The antibody Fv covered a strand surface on small ribosomal subunit protein bS6 from Chloroflexota, along with a neighbouring loop. The strands offered hydrophobic side chains bordered by charged ones, while the loop presented tyrosines, a proline and accessible backbone.

Target sequence: MNGANERQYELVYILRPQLDEAGINSFDARLCEAITAQGGHDIATELWGKRTLAYPINRQYEGYYILHRFQMPPTGTEEVERLLRYSEDVMRFLLMRRDE

Starting heavy chain (HC) and light chain (LC): VH: QVQLVQSGAEVKKPGASVKVSCKASGYISTNLVIHWVRQAPGQGLEWVGWIAIYEDKQFYAQKFRGRVTMTRDTSISTAYMELSRLRSDDTAVYYCARINDDRGFSAFEYWGRGTLVTVSS VL: QAVLTQPPSVSGAPGQRVTISCTGSSSENSFFLDVHWYQQLPGTAPKLLIYGDNKRASGVPDRFSGSKSGTSASLAITGLQAEDEADYYCQSLDLSANAIVFGGGTQLTVL

A model of the two together, with the target as the first chain:
């Protein structure tokens, strides 16, 4: 039973390649907590792993790719994006609404 | 100012290989990455891959893996793209391109003039 | 297989406004980042017009503008001039395909 205020989102983000597994898991846990705090739920996670970039970012040739799919009120997107934008570990992200 | 100077046109037969060069001059970042983009006659742009000039790193688009090899000569800031087992549909202008590092976006601001490679029997 | 779809052609009279669309299409999991736009005059290399969805490259007049909403981007050209007659390409990075993707191109004719 999805509320009329909830939307489906997909989030891809890329973490800097110097992070180890513990650093990746720690950041991802913080991000998922932020999503939940904004009313997000049913978070499905895909770990795409370390990939060579089709386009190098900030002199980095690799990065760790993570995908989340979740439902959340649209009022939460600003705070989720703020966390990603201001983290020094996040090279790039894209938050997309999929439930047109 | 940044310039990308490419080698001259090539005519090849099917099954041969071609090697195109791209020399970077002017203001050159120590993180110099050269992308290759091709354009068949009357058609659109197609990304081939990239090579870093000052590091041993390269990445090829999946369509070209197994046929493309990119190399470099760091002493003259030059990238090379070699395409093997040529077919007639490899006939194209091959551009090299790079980003402006100062913008922080993956957009190709600097382009060579292109090298026409013609593959005909 | 990620695709950026553009109309094959658009036209306009001098002084008019035209728009060129660039829409990401894939059956699933296409994740196009920022969209960039290039102009290609006949016989020349592409020239960057717009980067990061909406930022003009150096020397590009204000009458060129870009925007993006969801999987769709748009290049707008106002005050259309004869010298704007060219091919226009969008370009993005598809994160899931790990590939740089160009649109098929749009031929702009100035009538």
């Amino acid at each position: 039973m999805n509320g009329a205020n909830e939307r489906q989102y997909e989030l891809v983000y890329i973490l800097r390649p110097q992070l180890d597994e513990a650093g990746i898991n720690s950041f991802d846990a913080r991000l998922c907590e932020a999503i939940t705090a904004q009313g997000g739920h049913d978070i499905a996670t895909e770990l795409w792993g370390k990939r060579t970039l089709a386009y190098p970012i900030n002199r980095q040739y690799e990065g760790y790719y993570i995908l989340h799919r979740f439902q959340m009120p649209p009022t939460g997107t600003e705070e989720v994006e703020r966390l990603l934008r201001y983290s020094e570990d996040v090279m790039r992200f894209l938050l997309m609404r999929r439930d047109e | 100012q940044v310039q990308l100077v490419q080698s001259g046109a090539e005519v090849k037969k099917p099954g041969a290989s071609v090697k195109v060069s791209c020399k970077a001059s002017g203001y050159i970042s120590t993180n110099l990455v050269i992308h290759w983009v091709r354009q068949a006659p009357g058609q659109g742009l197609e990304w081939v891959g990239w090579i870093a000039i000052y590091e041993d790193k390269q990445f090829y688009a999946q369509k070209f893996r197994g046929r493309v090899t990119m190399t470099r000569d760091t002493s003259i800031s030059t990238a090379y793209m070699e395409l093997s087992r040529l077919r007639s549909d490899d006939t194209a202008v091959y551009y090299c391109a790079r980003i402006n590092d100062d913008r922080g976006f993956s957009a190709f601001e600097y382009w060579g003039r292109g090298t026409l490679v013609t593959v005909s029997s | 297989q990620a695709v950026l779809t553009q109309p094959p052609s658009v036209s306009g009279a001098p002084g008019q406004r035209v728009t060129i669309s660039c829409t990401g299409s894939s059956s699933e999991n296409s994740f196009f980042l920022d969209v960039h736009w290039y102009q290609q005059l006949p016989g020349t290399a592409p020239k960057l017009l717009i980067y990061g969805d909406n930022k003009r490259a150096s020397g590009v007049p204000d009458r060129f503008s870009g925007s993006k909403s969801g999987t769709s981007a748009s290049l707008a050209i106002t005050g259309l001039q004869a010298e704007d007659e060219a091919d226009y390409y969008c370009q993005s990075l598809d994160l899931s395909a790990n590939a740089i993707v160009f649109g098929g191109g749009t031929q702009l004719t100035v009538l």

Numbering is sequential along each chain rather than by an antibody scheme, and residues without an HC or LC label belong to the target. All structures and binding effects described here were predicted by a model, so experiments might show something different.

## Step 1: LC Ile100Val

LC Ile100Val, in CDR-L3, was expected to make little difference to binding. The isoleucine only grazed target Ala54 and Tyr55, and the shorter valine still brushed Ala54, so there was probably little to lose. LC Phe31 also stopped packing against Trp48. The starting design remained the baseline.

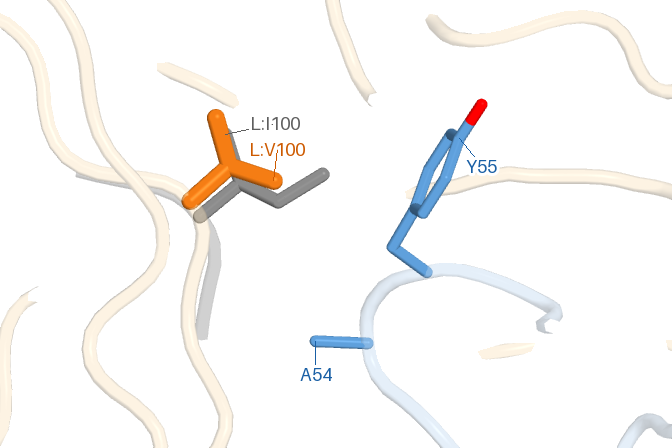
LC Ile100Val beside target Ala54 and Tyr55, with the old side chain in gray, the new one in orange and target residues in blue. Each close-up shows one of several predicted models, with close polar atoms joined by dashes; some don't hold up in repeat predictions, and the text doesn't count them.

## Step 2: HC Ser106Asn and LC Phe31Leu

Together, HC Ser106Asn and LC Phe31Leu left predicted binding about level, and neither was kept. In CDR-H3, asparagine lay against Tyr55 as serine had. In CDR-L1, phenylalanine had nestled among Glu10, Val12, Trp48, Leu67 and Met96, whereas leucine only skimmed that area. The contacts did not explain why the looser fit cost so little.

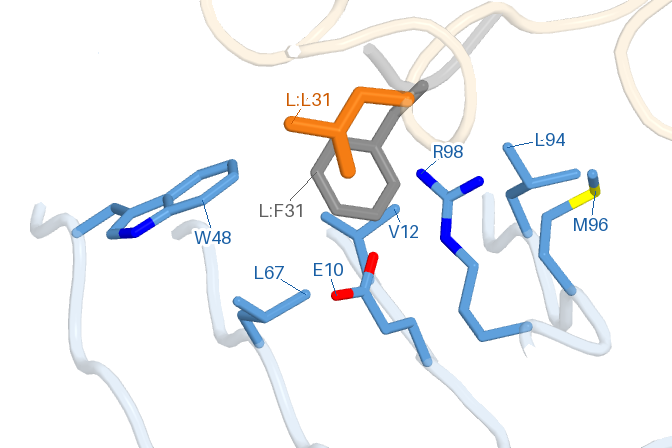
LC Phe31Leu with target Glu10, Val12, Trp48, Leu67, Leu94, Met96 and Arg98.

## Step 3: LC Ser96His

No real change was expected from LC Ser96His, and the baseline stood. Both residues at this CDR-L3 position rested on Trp48, but the backbone hydrogen bond to Arg51 disappeared with histidine. Either that bond mattered little or the ring compensated for it.

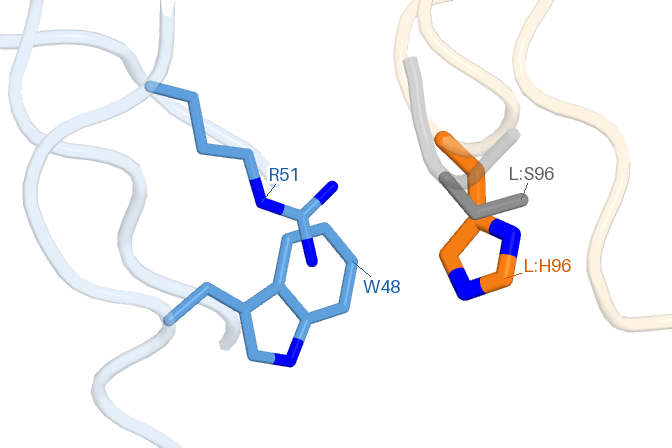
LC Ser96His next to target Trp48 and Arg51.

## Step 4: LC Leu95Trp

LC Leu95Trp was expected to hurt and was dropped. The CDR-L3 leucine had sat against Val12 and Tyr65. Tryptophan kept Val12 but reached Ile14, Arg92, Phe93 and Leu94 in place of Tyr65, while LC Ser96 lost its packing with Trp48. The bulky ring may have gained its wider reach by displacing the loop.

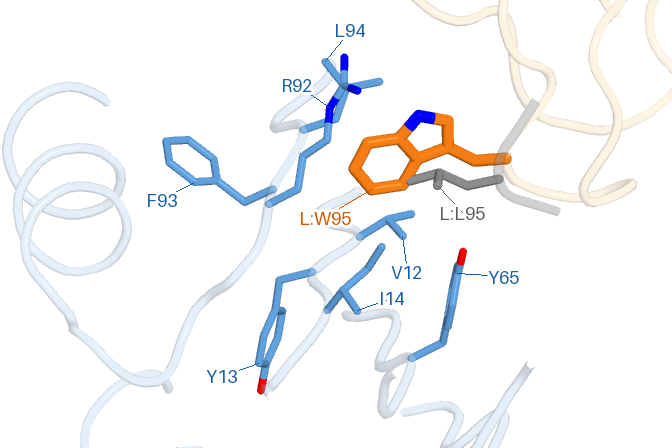
LC Leu95Trp among target residues including Val12, Ile14, Tyr65, Arg92 and Leu94.

## Step 5: LC Leu33Phe

The prediction for LC Leu33Phe, in CDR-L1, was neutral, so leucine stayed. Leucine had contacted both Arg92 and Leu94, and phenylalanine held only Arg92. A larger hydrophobic group apparently offered no advantage beside this charged residue.

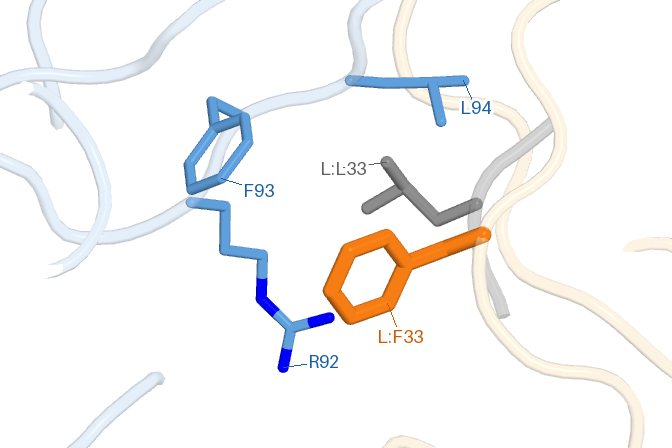
LC Leu33Phe near target Arg92, Phe93 and Leu94.

## Step 6: LC Phe31Tyr

LC Phe31Tyr was expected to help, and it entered the baseline. The ring preserved its packing with Glu10, Val12, Trp48, Leu67 and Met96, and the residue now formed hydrogen bonds to Glu10 and Arg69. Tyrosine likely suited this patch because it could cover the hydrophobic part while offering a hydroxyl to the charged border.

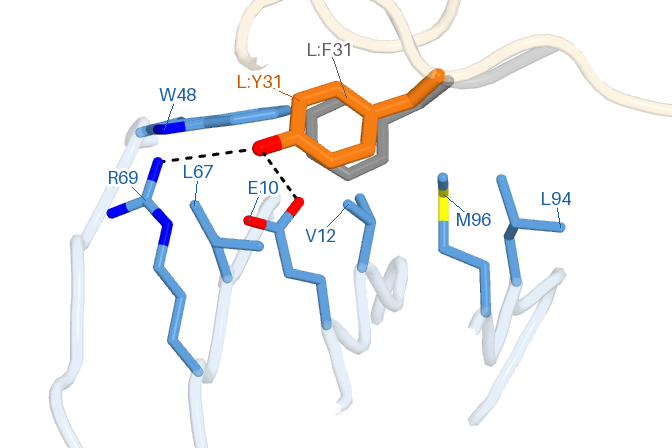
LC Phe31Tyr with target Glu10, Val12, Trp48, Leu67, Arg69, Leu94 and Met96.

## Step 7: HC Phe105Asn

With HC Phe105Asn, expected binding hardly moved, and the mutation was not retained. In the baseline, this CDR-H3 phenylalanine made only glancing contact with Tyr55 and Arg92, and asparagine merely brushed Tyr55. Backbone hydrogen bonds appeared from HC Gly104 to Tyr55 and from LC Glu28 to Arg98. The ring seemed dispensable.

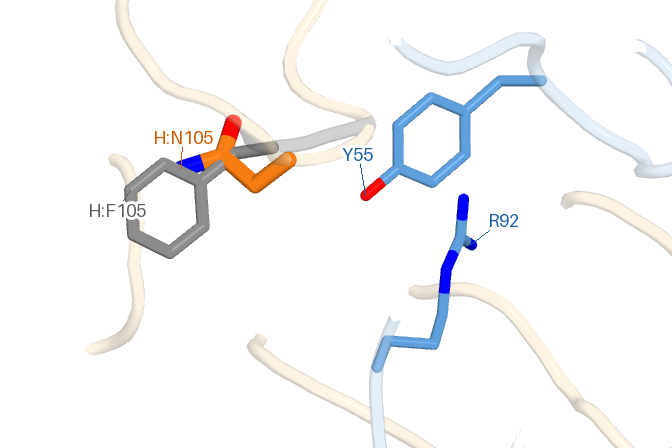
HC Phe105Asn beside target Tyr55 and Arg92.

## Step 8: HC Ala52Phe and LC Leu33Gly

Combining HC Ala52Phe with LC Leu33Gly was expected to hurt, so both were discarded. In CDR-H2, phenylalanine extended alanine's contact with Tyr61 to Pro56 and Arg59, but HC Glu55 lost its packing against Tyr61. Glycine gave up leucine's hold on Arg92 and scarcely reached Leu94. Despite some new CDR-L3 contacts, the LC Asp34 salt bridge to Arg92 and the LC Leu95 backbone bond to Arg51 also went. Crowding, lost packing or both could have been responsible.

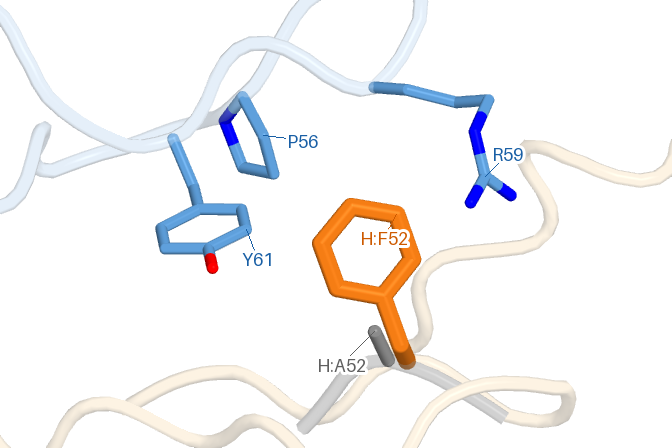
HC Ala52Phe with target Pro56, Arg59 and Tyr61.

## Step 9: HC Trp50Ile

HC Trp50Ile was expected to hurt severely, and tryptophan stayed. This CDR-H2 residue had spanned Thr52, Ala54, Pro56 and Tyr61 while hydrogen bonding to the backbone of Leu53 and Ala54. Isoleucine, which has no side-chain donor, met only Ala54 and Tyr55. The LC Asp34 salt bridge and LC Leu95 backbone bond were lost too. New contacts from HC Glu55 and LC Asn98 apparently could not replace a broad ring that both covered the target loop and bonded to it.

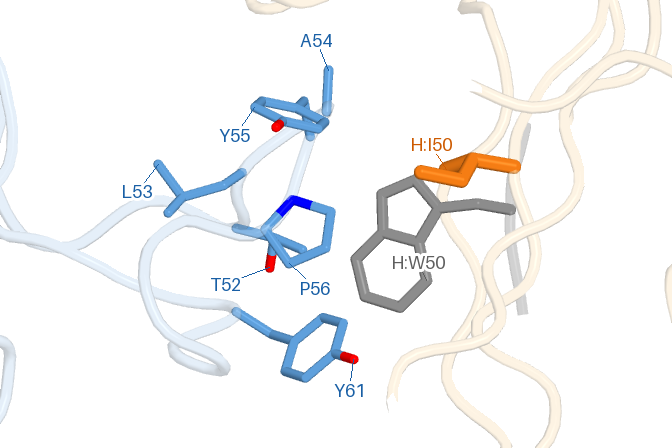
HC Trp50Ile against target Thr52 through Pro56 and Tyr61.

## Step 10: HC Ser106Ile

Predicted binding suffered with HC Ser106Ile, which was set aside. Isoleucine contacted Tyr55 as serine had, but HC Ile99 lost its packing on that ring. LC Leu95 gained Tyr55 contact and lost its backbone bond to Arg51, while other backbone bonds formed to Arg59 and Arg98. Since asparagine had been tolerated in a pair, the branched hydrophobic side chain may have disturbed the arrangement around Tyr55.

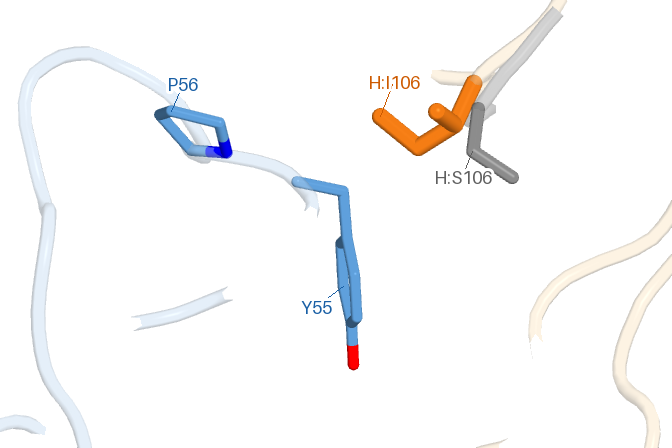
HC Ser106Ile next to target Tyr55 and Pro56.

## Step 11: LC Ala99Tyr

The CDR-L3 mutation LC Ala99Tyr was expected to hurt and went no further. Alanine and tyrosine alike had only marginal contact with Ala54, and LC Asn98 gained a hydrogen bond to Tyr65. These contacts did not account for the decline.

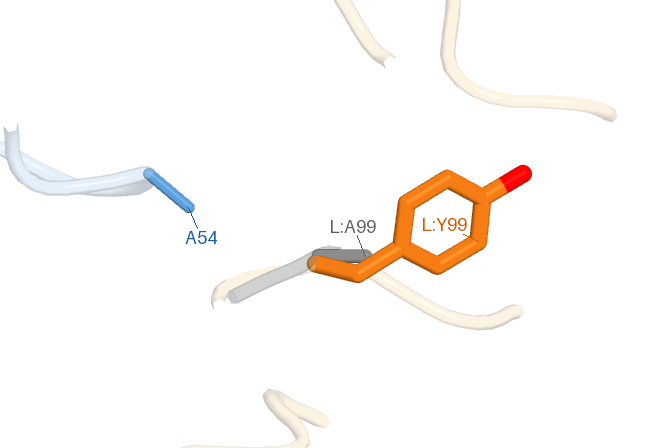
LC Ala99Tyr near target Ala54.

## Step 12: HC Phe105Leu

HC Phe105Leu was expected neither to help nor to hurt, leaving the baseline unchanged. Leucine skimmed Tyr55 and Arg92 just as phenylalanine had, and LC Ser30 gained a backbone hydrogen bond to Arg98. Alongside the asparagine result, this suggested a permissive position.

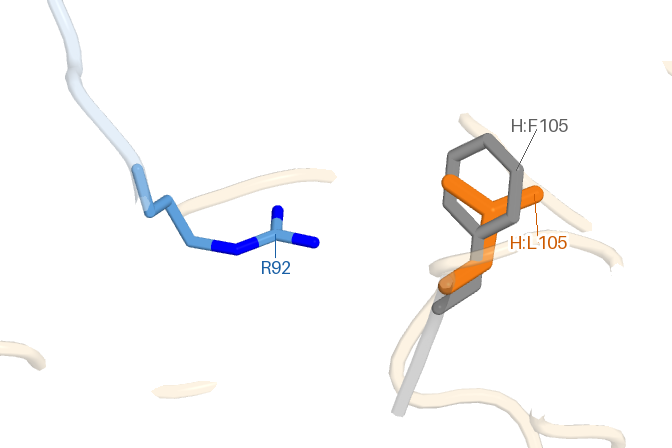
HC Phe105Leu beside target Arg92.

## Step 13: HC Phe59Arg

A large loss of binding was expected from HC Phe59Arg, and it was rejected. The CDR-H2 phenylalanine had covered Thr52 and Ala54, whereas arginine kept only Ala54. HC Trp47 came away from Ala54, HC Trp50 lost its bond to the Leu53 backbone, and the LC Asp34 salt bridge broke, although some contacts formed elsewhere. A flexible, charged side chain probably could not support the aromatic cluster around the target loop.

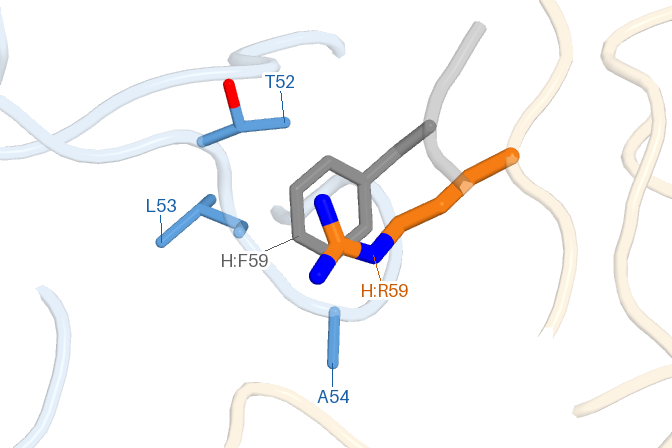
HC Phe59Arg with target Thr52, Leu53 and Ala54.

## Step 14: HC Gly104Asp

HC Gly104Asp, in CDR-H3, was expected to help and joined LC Tyr31 in the baseline. Glycine had reached Arg92 through a backbone hydrogen bond alone. Aspartate kept that bond and added a salt bridge, while LC Asp34 lost its own bridge to the same arginine. Holding Arg92 through both the backbone and the side chain of one residue may have been the more favorable arrangement.

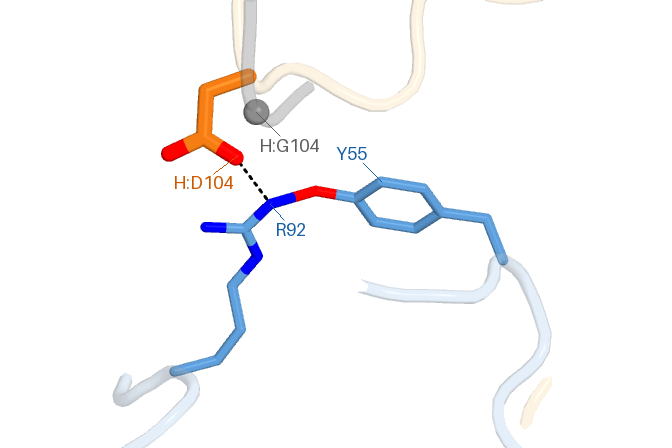
HC Gly104Asp near target Tyr55 and Arg92.

## Step 15: HC Ala52Ser and LC Ala99Ile

The pairing of HC Ala52Ser and LC Ala99Ile was expected to hurt badly, and neither was carried forward. Serine kept alanine's packing against Tyr61 and added a hydrogen bond, while isoleucine, like alanine, only grazed Ala54. HC Glu55 and LC Asn98 gained hydrogen bonds, but the HC Asp104 salt bridge to Arg92 and the LC Leu95 backbone bond to Arg51 vanished. Those indirect losses may have contributed, though neither mutation could be blamed separately.

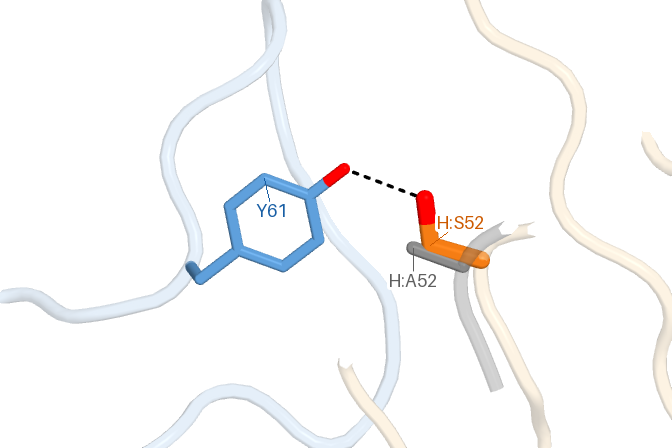
HC Ala52Ser next to target Tyr61.

## Step 16: LC Leu33Glu and LC Leu93Val

LC Leu33Glu and LC Leu93Val were together expected to help, and both were kept. Glutamate exchanged leucine's contacts with Arg92 and Leu94 for packing and a hydrogen bond with Tyr55. In CDR-L3, the smaller valine maintained contact with that tyrosine. HC Phe59 gained Leu53, and LC Asn98 engaged Arg51 while losing its bond to the Ala54 backbone. A polar partner for Tyr55 was a plausible source of the gain, but neither mutation was tested alone.

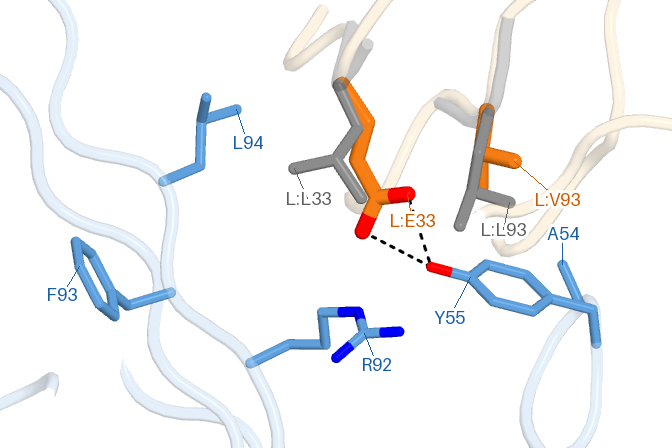
LC Leu33Glu and LC Leu93Val with target Ala54, Tyr55, Arg92, Phe93 and Leu94.

## The resulting design and the target's preferences

The best design of the series carried HC Gly104Asp, LC Phe31Tyr, LC Leu33Glu and LC Leu93Val, and it was predicted to bind far better than the start.

Final sequences: VH: QVQLVQSGAEVKKPGASVKVSCKASGYISTNLVIHWVRQAPGQGLEWVGWIAIYEDKQFYAQKFRGRVTMTRDTSISTAYMELSRLRSDDTAVYYCARINDDRDFSAFEYWGRGTLVTVSS VL: QAVLTQPPSVSGAPGQRVTISCTGSSSENSYFEDVHWYQQLPGTAPKLLIYGDNKRASGVPDRFSGSKSGTSASLAITGLQAEDEADYYCQSVDLSANAIVFGGGTQLTVL

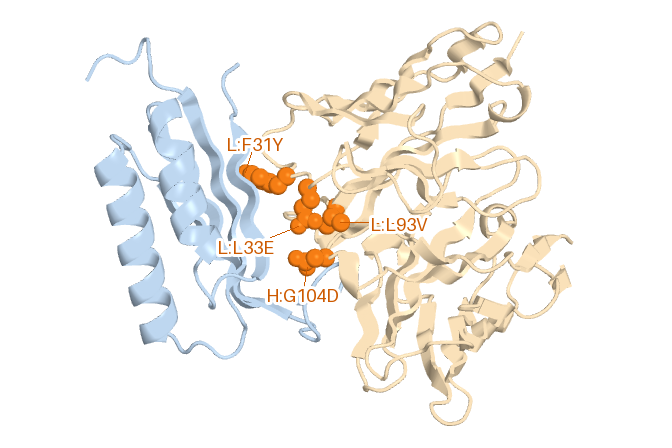
The whole final complex, with the target in pale blue, the binder in pale orange and side chains that differ from the start as orange spheres.

Along the target segment from Thr52 to Tyr61, the predictions favored aromatic cover from HC Trp50 and HC Phe59, whose replacements were the most damaging single mutations. On the strands, they favored polar partners for charged residues: a tyrosine at LC 31 that bonded to Glu10 and Arg69 while covering the hydrophobic patch, and an aspartate at HC 104 facing Arg92. Around Tyr55, they preferred glutamate at LC 33 paired with valine at LC 93, and a small polar residue at HC 106.

HC 105, LC 96 and LC 100 tolerated the substitutions tried. The predictions argued against large aromatics at LC 95 and LC 99 and against isoleucine at HC 106. Alanine remained the safer choice at HC 52, although its replacements were tested only in pairs. Added contacts alone were a poor guide, since several variants gained them while losing interactions elsewhere and were expected to bind less well.